Substitutions in a minibinder against a Brevundimonas DUF488 protein

The target is a DUF488 domain-containing protein from Brevundimonas.

Target sequence: MKLFTIGYEGATQAQVIDRLKTAGVELVADVRAVASSRIAGFSKTILGESLKAEGLDYLQLRALGTPKAGRDAARKGDVATMHAVFSAHMHEPDAEAAFQQLRHVAGERRVALLCFEADACGCHRSILAGRLAREDGAEVVNL

Starting binder: NEEEAYDEMDDEHLEEQDQLEDEYPNYLEELERYERVKERARGLPPRERMRVVRRAFRRGVRAARRQ

Folding the sequences together gives this model.
């Protein structure tokens, strides 16, 4: 399977949607712990409506977001602490259920993981994509 | 992009917005007004943009809670 990732840093909603459509993405999995933004077009309700208008599906997987302690660590540049916090979080029942839902939809449809950072390195979406690559043979494409 | 990292800075208002969108799915008109403010503020310096966008958010929250 192919798995896509995309960040909206430095992009408008129109640019993000264009990249998704060009790649043939069918469903956007929003993996933000906080699915709102001060950047126009990226709070979840507006993003979801815009995606539907363009023929893409939207799925909020909030439980696959990094807990606040990990987000605080990442803001300080402490990637090791962010990884440890996110890895521990992934043992929680709601995170495990959300990951199995992600695995299921990614096996049937072309899915893109969405969060903020333009560079997937150091972002938790790269950890999720890496797990799908190891466990399910996913080919990861960072858009 | 330091400007957009500042816009995306995790704080109480972003968390409140996320929860508001869960509780009031029919609140689209207020969200659309808020989105227009964000778009108009795009060209402002980050501090001023934060101030303008936060003010618009607080107005929308009060309107939603009175419904």
């Amino acid at each position: 399977m192919k798995l896509f990732t995309i960040g909206y840093e430095g992009a408008t909603q129109a640019q993000v949607i264009d990249r998704l459509k060009t790649a043939g993405v069918e469903l956007v999995a929003d993996v933000r712990a906080v699915a709102s933004s001060r950047i126009a077009g990226f709070s979840k309700t507006i993003l979801g409506e815009s995606l539907k208008a363009e023929g893409l599906d939207y799925l909020q997987l909030r439980a696959l977001g990094t807990p606040k302690a990990g987000r605080d660590a990442a803001r300080k540049g402490d990637v090791a602490t962010m990884h440890a916090v996110f890895s521990a979080h992934m043992h929680e029942p709601d995170a495990e259920a959300a990951f199995q839902q992600l695995r299921h939809v990614a096996g049937e449809r072309r899915v893109a993981l969405l969060c903020f950072e333009a560079d997937a390195c150091g972002c938790h979406r790269s950890i999720l994509a890496g797990r799908l690559a190891r466990e399910d043979g996913a080919e990861v494409v960072n858009l | 992009n330091e400007e957009e990292a500042y816009d995306e800075m995790d704080d109480e208002h972003l968390e409140e917005q996320d929860q508001l969108e869960d509780e009031y799915p029919n609140y689209l008109e207020e969200l659309e007004r808020y989105e227009r403010v964000k778009e108009r503020a795009r060209g402002l310096p980050p501090r001023e943009r934060m101030r303008v966008v936060r003010r618009a958010f607080r107005r929308g929250v009060r309107a939603a809670r009175r419904q």

Every structure and binding effect we discuss is computed rather than measured.

1. We begin with three binder substitutions, L14E, E21Q and E35D. L14 lies against target S36, S37 and R38, E21 hydrogen-bonds to target K44 and T45, and E35 to the backbone of target G41. The variant is predicted to bind worse. It has no reliable placement on the target, so we cannot separate the three effects. The starting design remains the incumbent, our best so far.

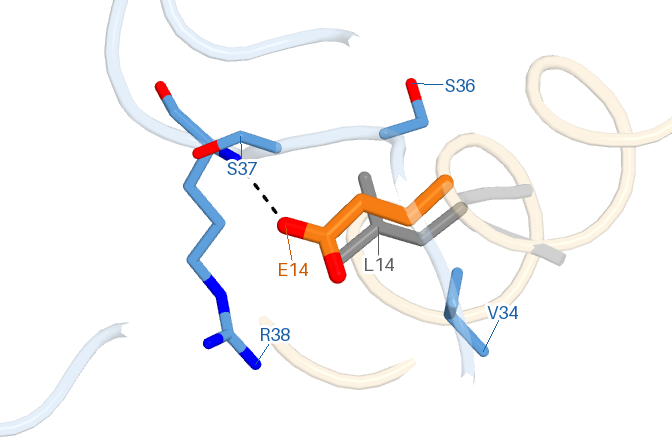
L14E beside target V34, S36, S37 and R38, with the old side chain gray, the new one orange and target residues blue. Dashes in these pictures mark polar contacts in a single prediction; only those that persist from model to model count as bonds in the text.

2. Next comes D18P. D18, in the binder's first helix, forms salt bridges with target K44 and R62 and hydrogen-bonds to the A35 backbone. Following D18P, the modelled complex is far less stable. No convincing arrangement emerges, perhaps because proline distorts the helix and offers no polar side chain.

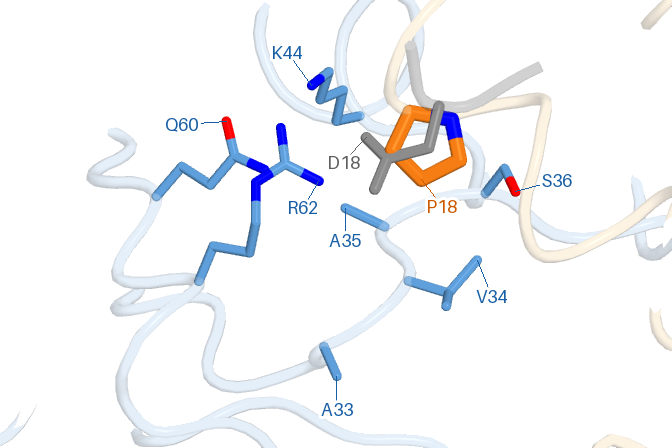
D18P, laid onto the earlier pose, near target A35, K44 and R62.

3. L28A shortens a second-helix leucine that only grazes target T45 and I46. The predicted effect on binding is about neutral. Alanine makes no lasting contact and a few interactions shift elsewhere, so the leucine seems dispensable. We keep the incumbent.

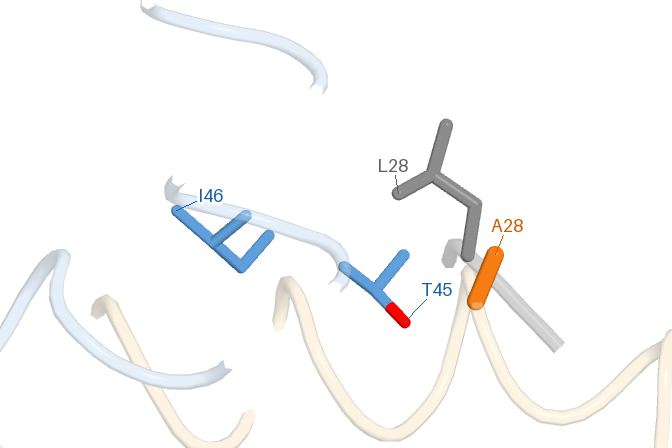
L28A beside target T45 and I46.

4. Now we combine D18Q, L28A and E32R. D18 pairs with target K44 and R62, while L28 and E32 both brush target I46. Here the computed binding is stronger than the incumbent's, and all three carry forward. Q18 hydrogen-bonds to target Q60 and the backbone of A33 and A35, and R32 forms a salt bridge with target E49. Either may help, but this trial isolates neither.

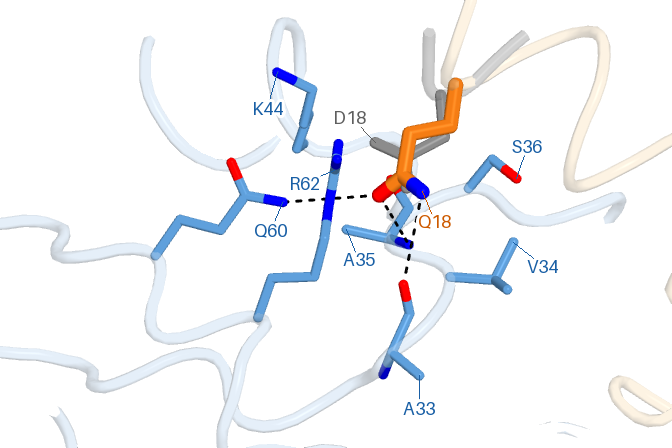
D18Q among target A33, A35, K44, Q60 and R62.

5. Consider E15N, R32Q and E35R. E15 pairs with target R71, R32 with target E49, and E35 hydrogen-bonds to the target's G41 backbone. Together they probably impair binding severely. The binder finds no dependable position, plausibly because three charged contacts are altered at once.

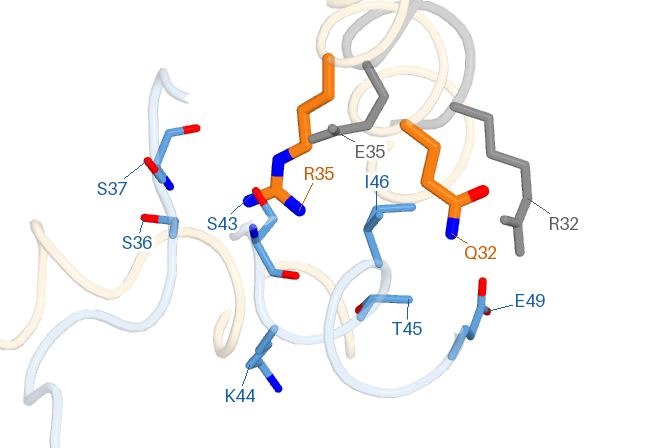
E35R and R32Q, laid onto the earlier pose, near target S43, I46 and E49.

6. R42Q replaces a binder arginine that just reaches target T12 and A40. With R42Q, the binder is expected to bind less tightly. Glutamine holds no persistent contact, and binder Q17 loses its hydrogen bond to target S43, so the cost may be indirect.

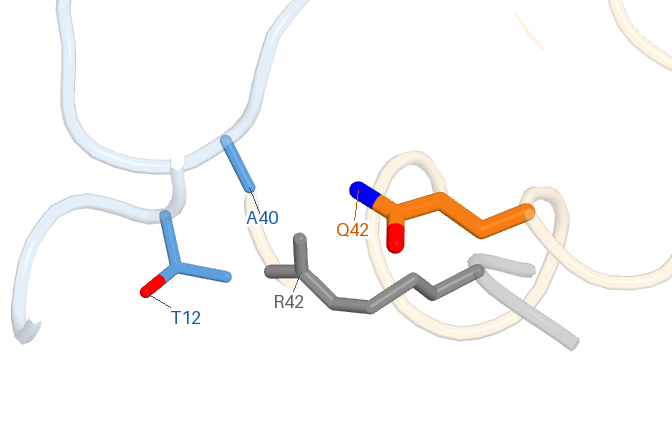
R42Q near target T12 and A40.

7. K38E reverses a charge. Binder K38 hydrogen-bonds to the target's S37 backbone and rests against target R38 and A40. The K38E variant is predicted to bind worse. It gains a salt bridge with target R38, but the S37 bond goes and binder L31 leaves target T45. Those losses may outweigh the new pair.

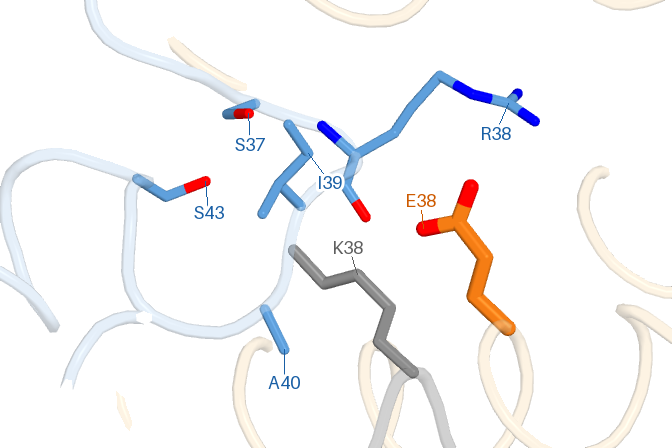
K38E beside target S37, R38 and A40.

8. D10I replaces an aspartate that, in the incumbent, forms a salt bridge with target R38. Following D10I, the complex is computed to be more stable, making this the incumbent. Isoleucine lies against R38, the binder shifts, and its D7 and D11 both pair with that arginine. D11 also leaves target R71, R75 and the like-charged D72. Nonpolar contact flanked by acids may suit arginine's long stem and charged tip.

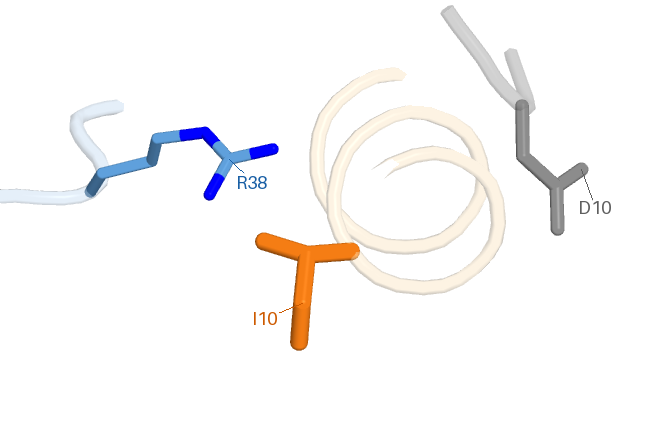
D10I at target R38, with the old binder laid onto the new pose.

9. We turn to D22W. Binder D22 has salt bridges to target K44 and R62. The predicted effect is strongly unfavorable, with no trustworthy docking. A bulky, neutral ring presumably cannot replace a carboxylate between two positive charges.

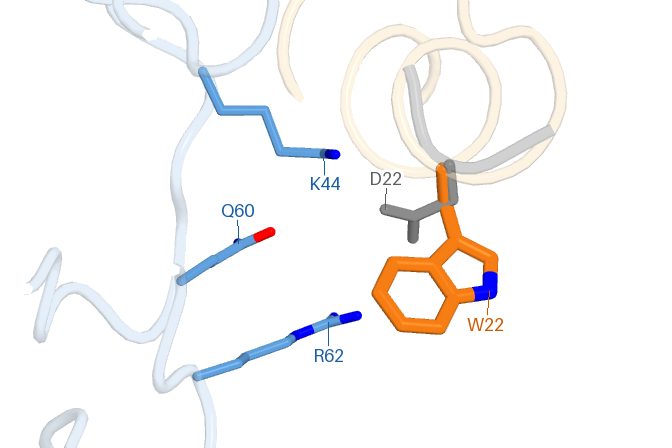
D22W near target K44, Q60 and R62.

10. This trial joins D7P, D11P and Q18N. D7 and D11 pair with target R38, and Q18 touches target V34 and S36. Modelled binding is far weaker than the incumbent's, and the binder's position becomes uncertain. Two prolines could disrupt the helix while removing both salt bridges, though the shorter amide may contribute.

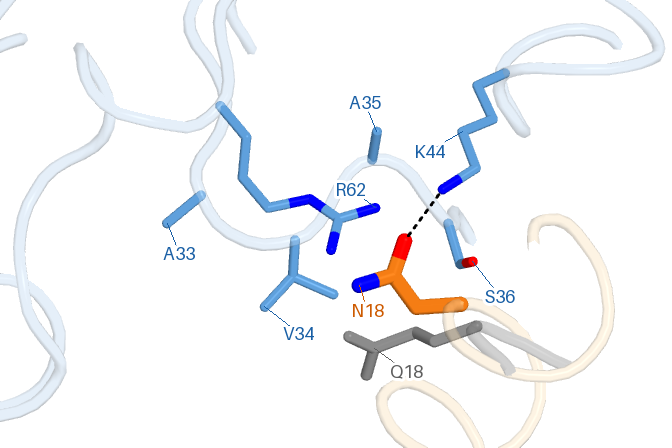
Q18N near target V34, A35 and S36.

11. I10L swaps the isoleucine resting on target R38 for its isomer. It probably makes little difference to binding. Leucine touches the same arginine, suggesting that the exact branching is unimportant. Isoleucine stays.

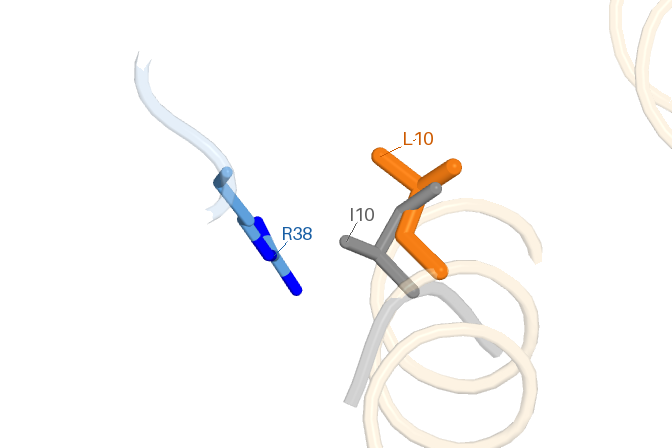
I10L beside target R38.

12. Now take D7Q, Q17M and E35R. D7 pairs with target R38, Q17 hydrogen-bonds to target S43, and E35 to the target's G41 backbone. With these substitutions, the binder is expected to bind much less tightly. No clear binding mode appears. Arginine cannot accept a backbone hydrogen bond as glutamate can, but the other two changes may matter as much.

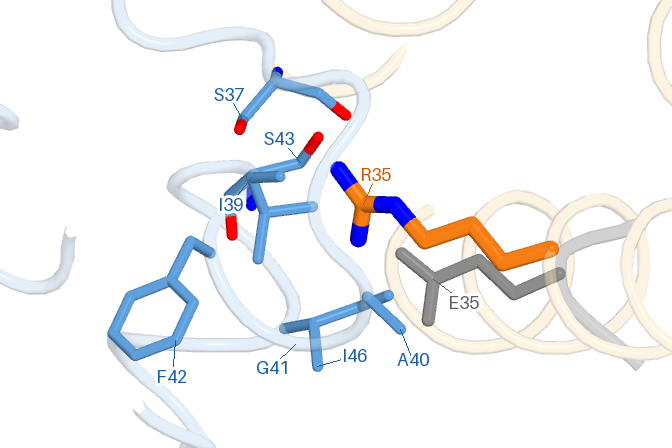
E35R, laid onto the earlier pose, near target A40, G41 and I46.

13. R32G removes a side chain that leans on target I46 and pairs with target E49. The R32G variant is predicted to bind far worse. Glycine scarcely reaches I46, and binder A28 loses touch with it too. The lost salt bridge and packing likely both count, as may glycine's poor helix propensity.

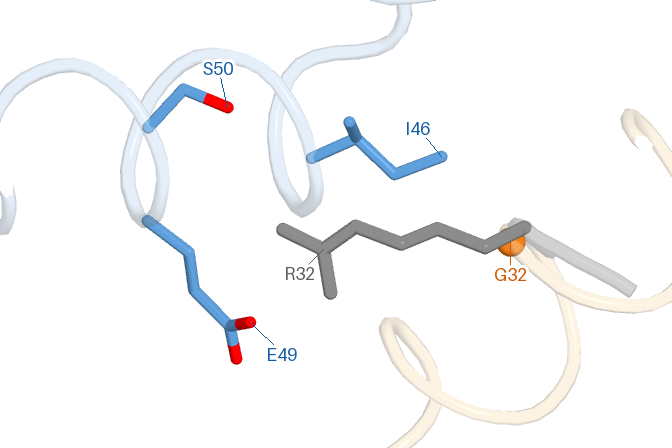
R32G beside target I46, E49 and S50.

14. A28R enlarges an alanine that now sits against target T45, I46 and E49. Following A28R, the modelled complex is much less stable. Arginine keeps those neighbors and adds a salt bridge to E49, while binder E21 loses its bond to the target's K44 backbone. Crowding is possible, but the contacts do not explain so large a drop.

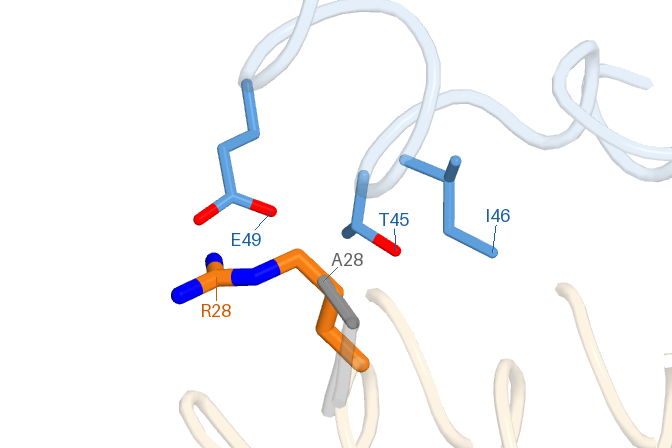
A28R beside target T45, I46 and E49.

15. Y27I changes a binder loop residue with no lasting target contact. The predicted effect is strongly favorable, and the variant becomes the incumbent. Isoleucine only skims target T45, while binder R32 gains a hydrogen bond to target S50. The loop may seat the second helix better, but direct contacts leave the size of the gain unexplained.

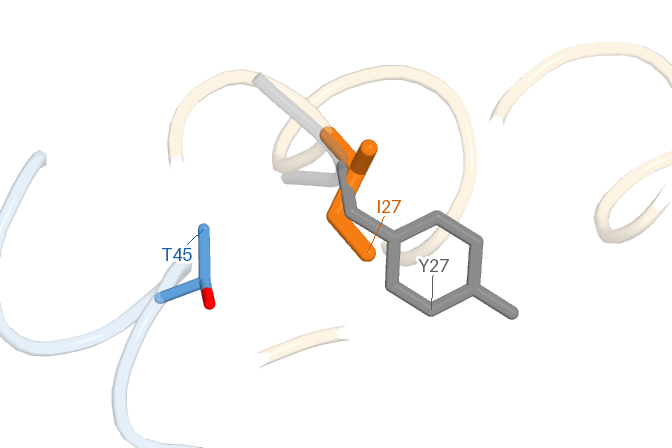
Y27I near target T45.

16. Next are L14A, E21D and E35V. L14 covers target S36 through R38, E21 hydrogen-bonds to target S36, K44 and T45, and E35 meets target A40, G41 and I46. Computed binding is far weaker than the incumbent's, with no credible placement. All three side chains shorten and may fall short of their partners.

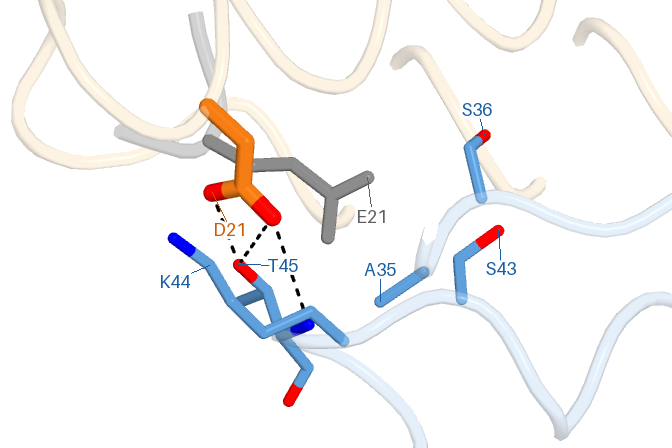
E21D near target S36, K44 and T45.

17. E21Q now comes alone, at the glutamate bonded to target S36, T45 and the backbone of K44 and T45. It probably impairs binding greatly. Glutamine keeps most of these bonds, trading S36 for the target's A35 backbone, while binder Q17, R32 and E35 each lose a contact. The negative charge may be what counts, since backbone amides at the start of a helix, as here on the target, favor a carboxylate.

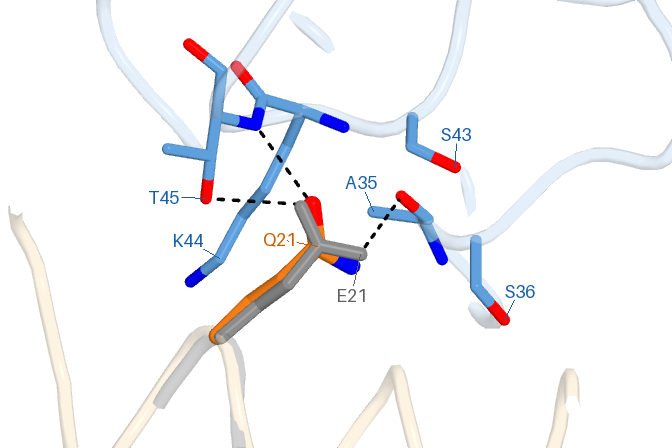
E21Q near target A35, S36, K44 and T45.

18. K38Y replaces a binder lysine that by now hardly meets target R38. With K38Y, the binder is expected to bind less tightly. Tyrosine settles against R38, but binder D7 loses its backbone hydrogen bond to that arginine and D11 its salt bridge. The ring may disturb the first helix's hold, despite new contacts elsewhere.

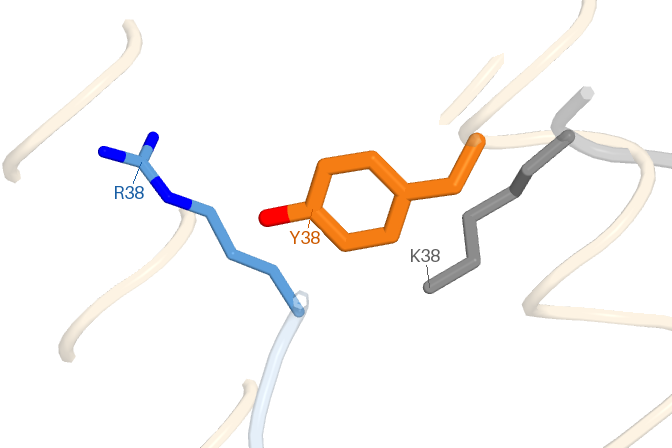
K38Y beside target R38.

The best design overall comes from trial 15. It carries D10I, D18Q, Y27I, L28A and E32R, and is predicted to bind far better than the start, with a confidently modelled interface.

Final binder: NEEEAYDEMIDEHLEEQQQLEDEYPNIAEELRRYERVKERARGLPPRERMRVVRRAFRRGVRAARRQ

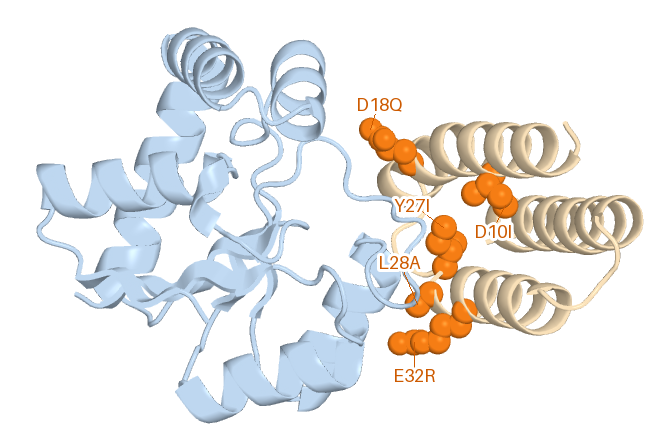
The final complex, with the target pale blue, the binder pale orange and side chains that differ from the start as orange spheres.

So what does this target want? On the binder's first helix, the predictions favor isoleucine or leucine at 10, flanked by acidic D7 and D11, around target R38. L14, Q17 and Q18 meet the loop around target S36, though their separate contributions are untested. Single substitutions support glutamate at 21, against target K44 and T45, and aspartate at 22, between target K44 and R62.

Farther along the binder, the predictions favor isoleucine at 27, alanine over arginine at 28, and arginine at 32 to reach target I46, E49 and S50. They also favor keeping K38 and R42, despite their sparse contacts, and E35 at the target's G41 backbone, although E35 is only ever changed in combination. They argue against proline in the first helix, glycine at 32, and giving up the acids at 21 and 22. And a new salt bridge is no guarantee: K38E and A28R each make one, yet both weaken predicted binding.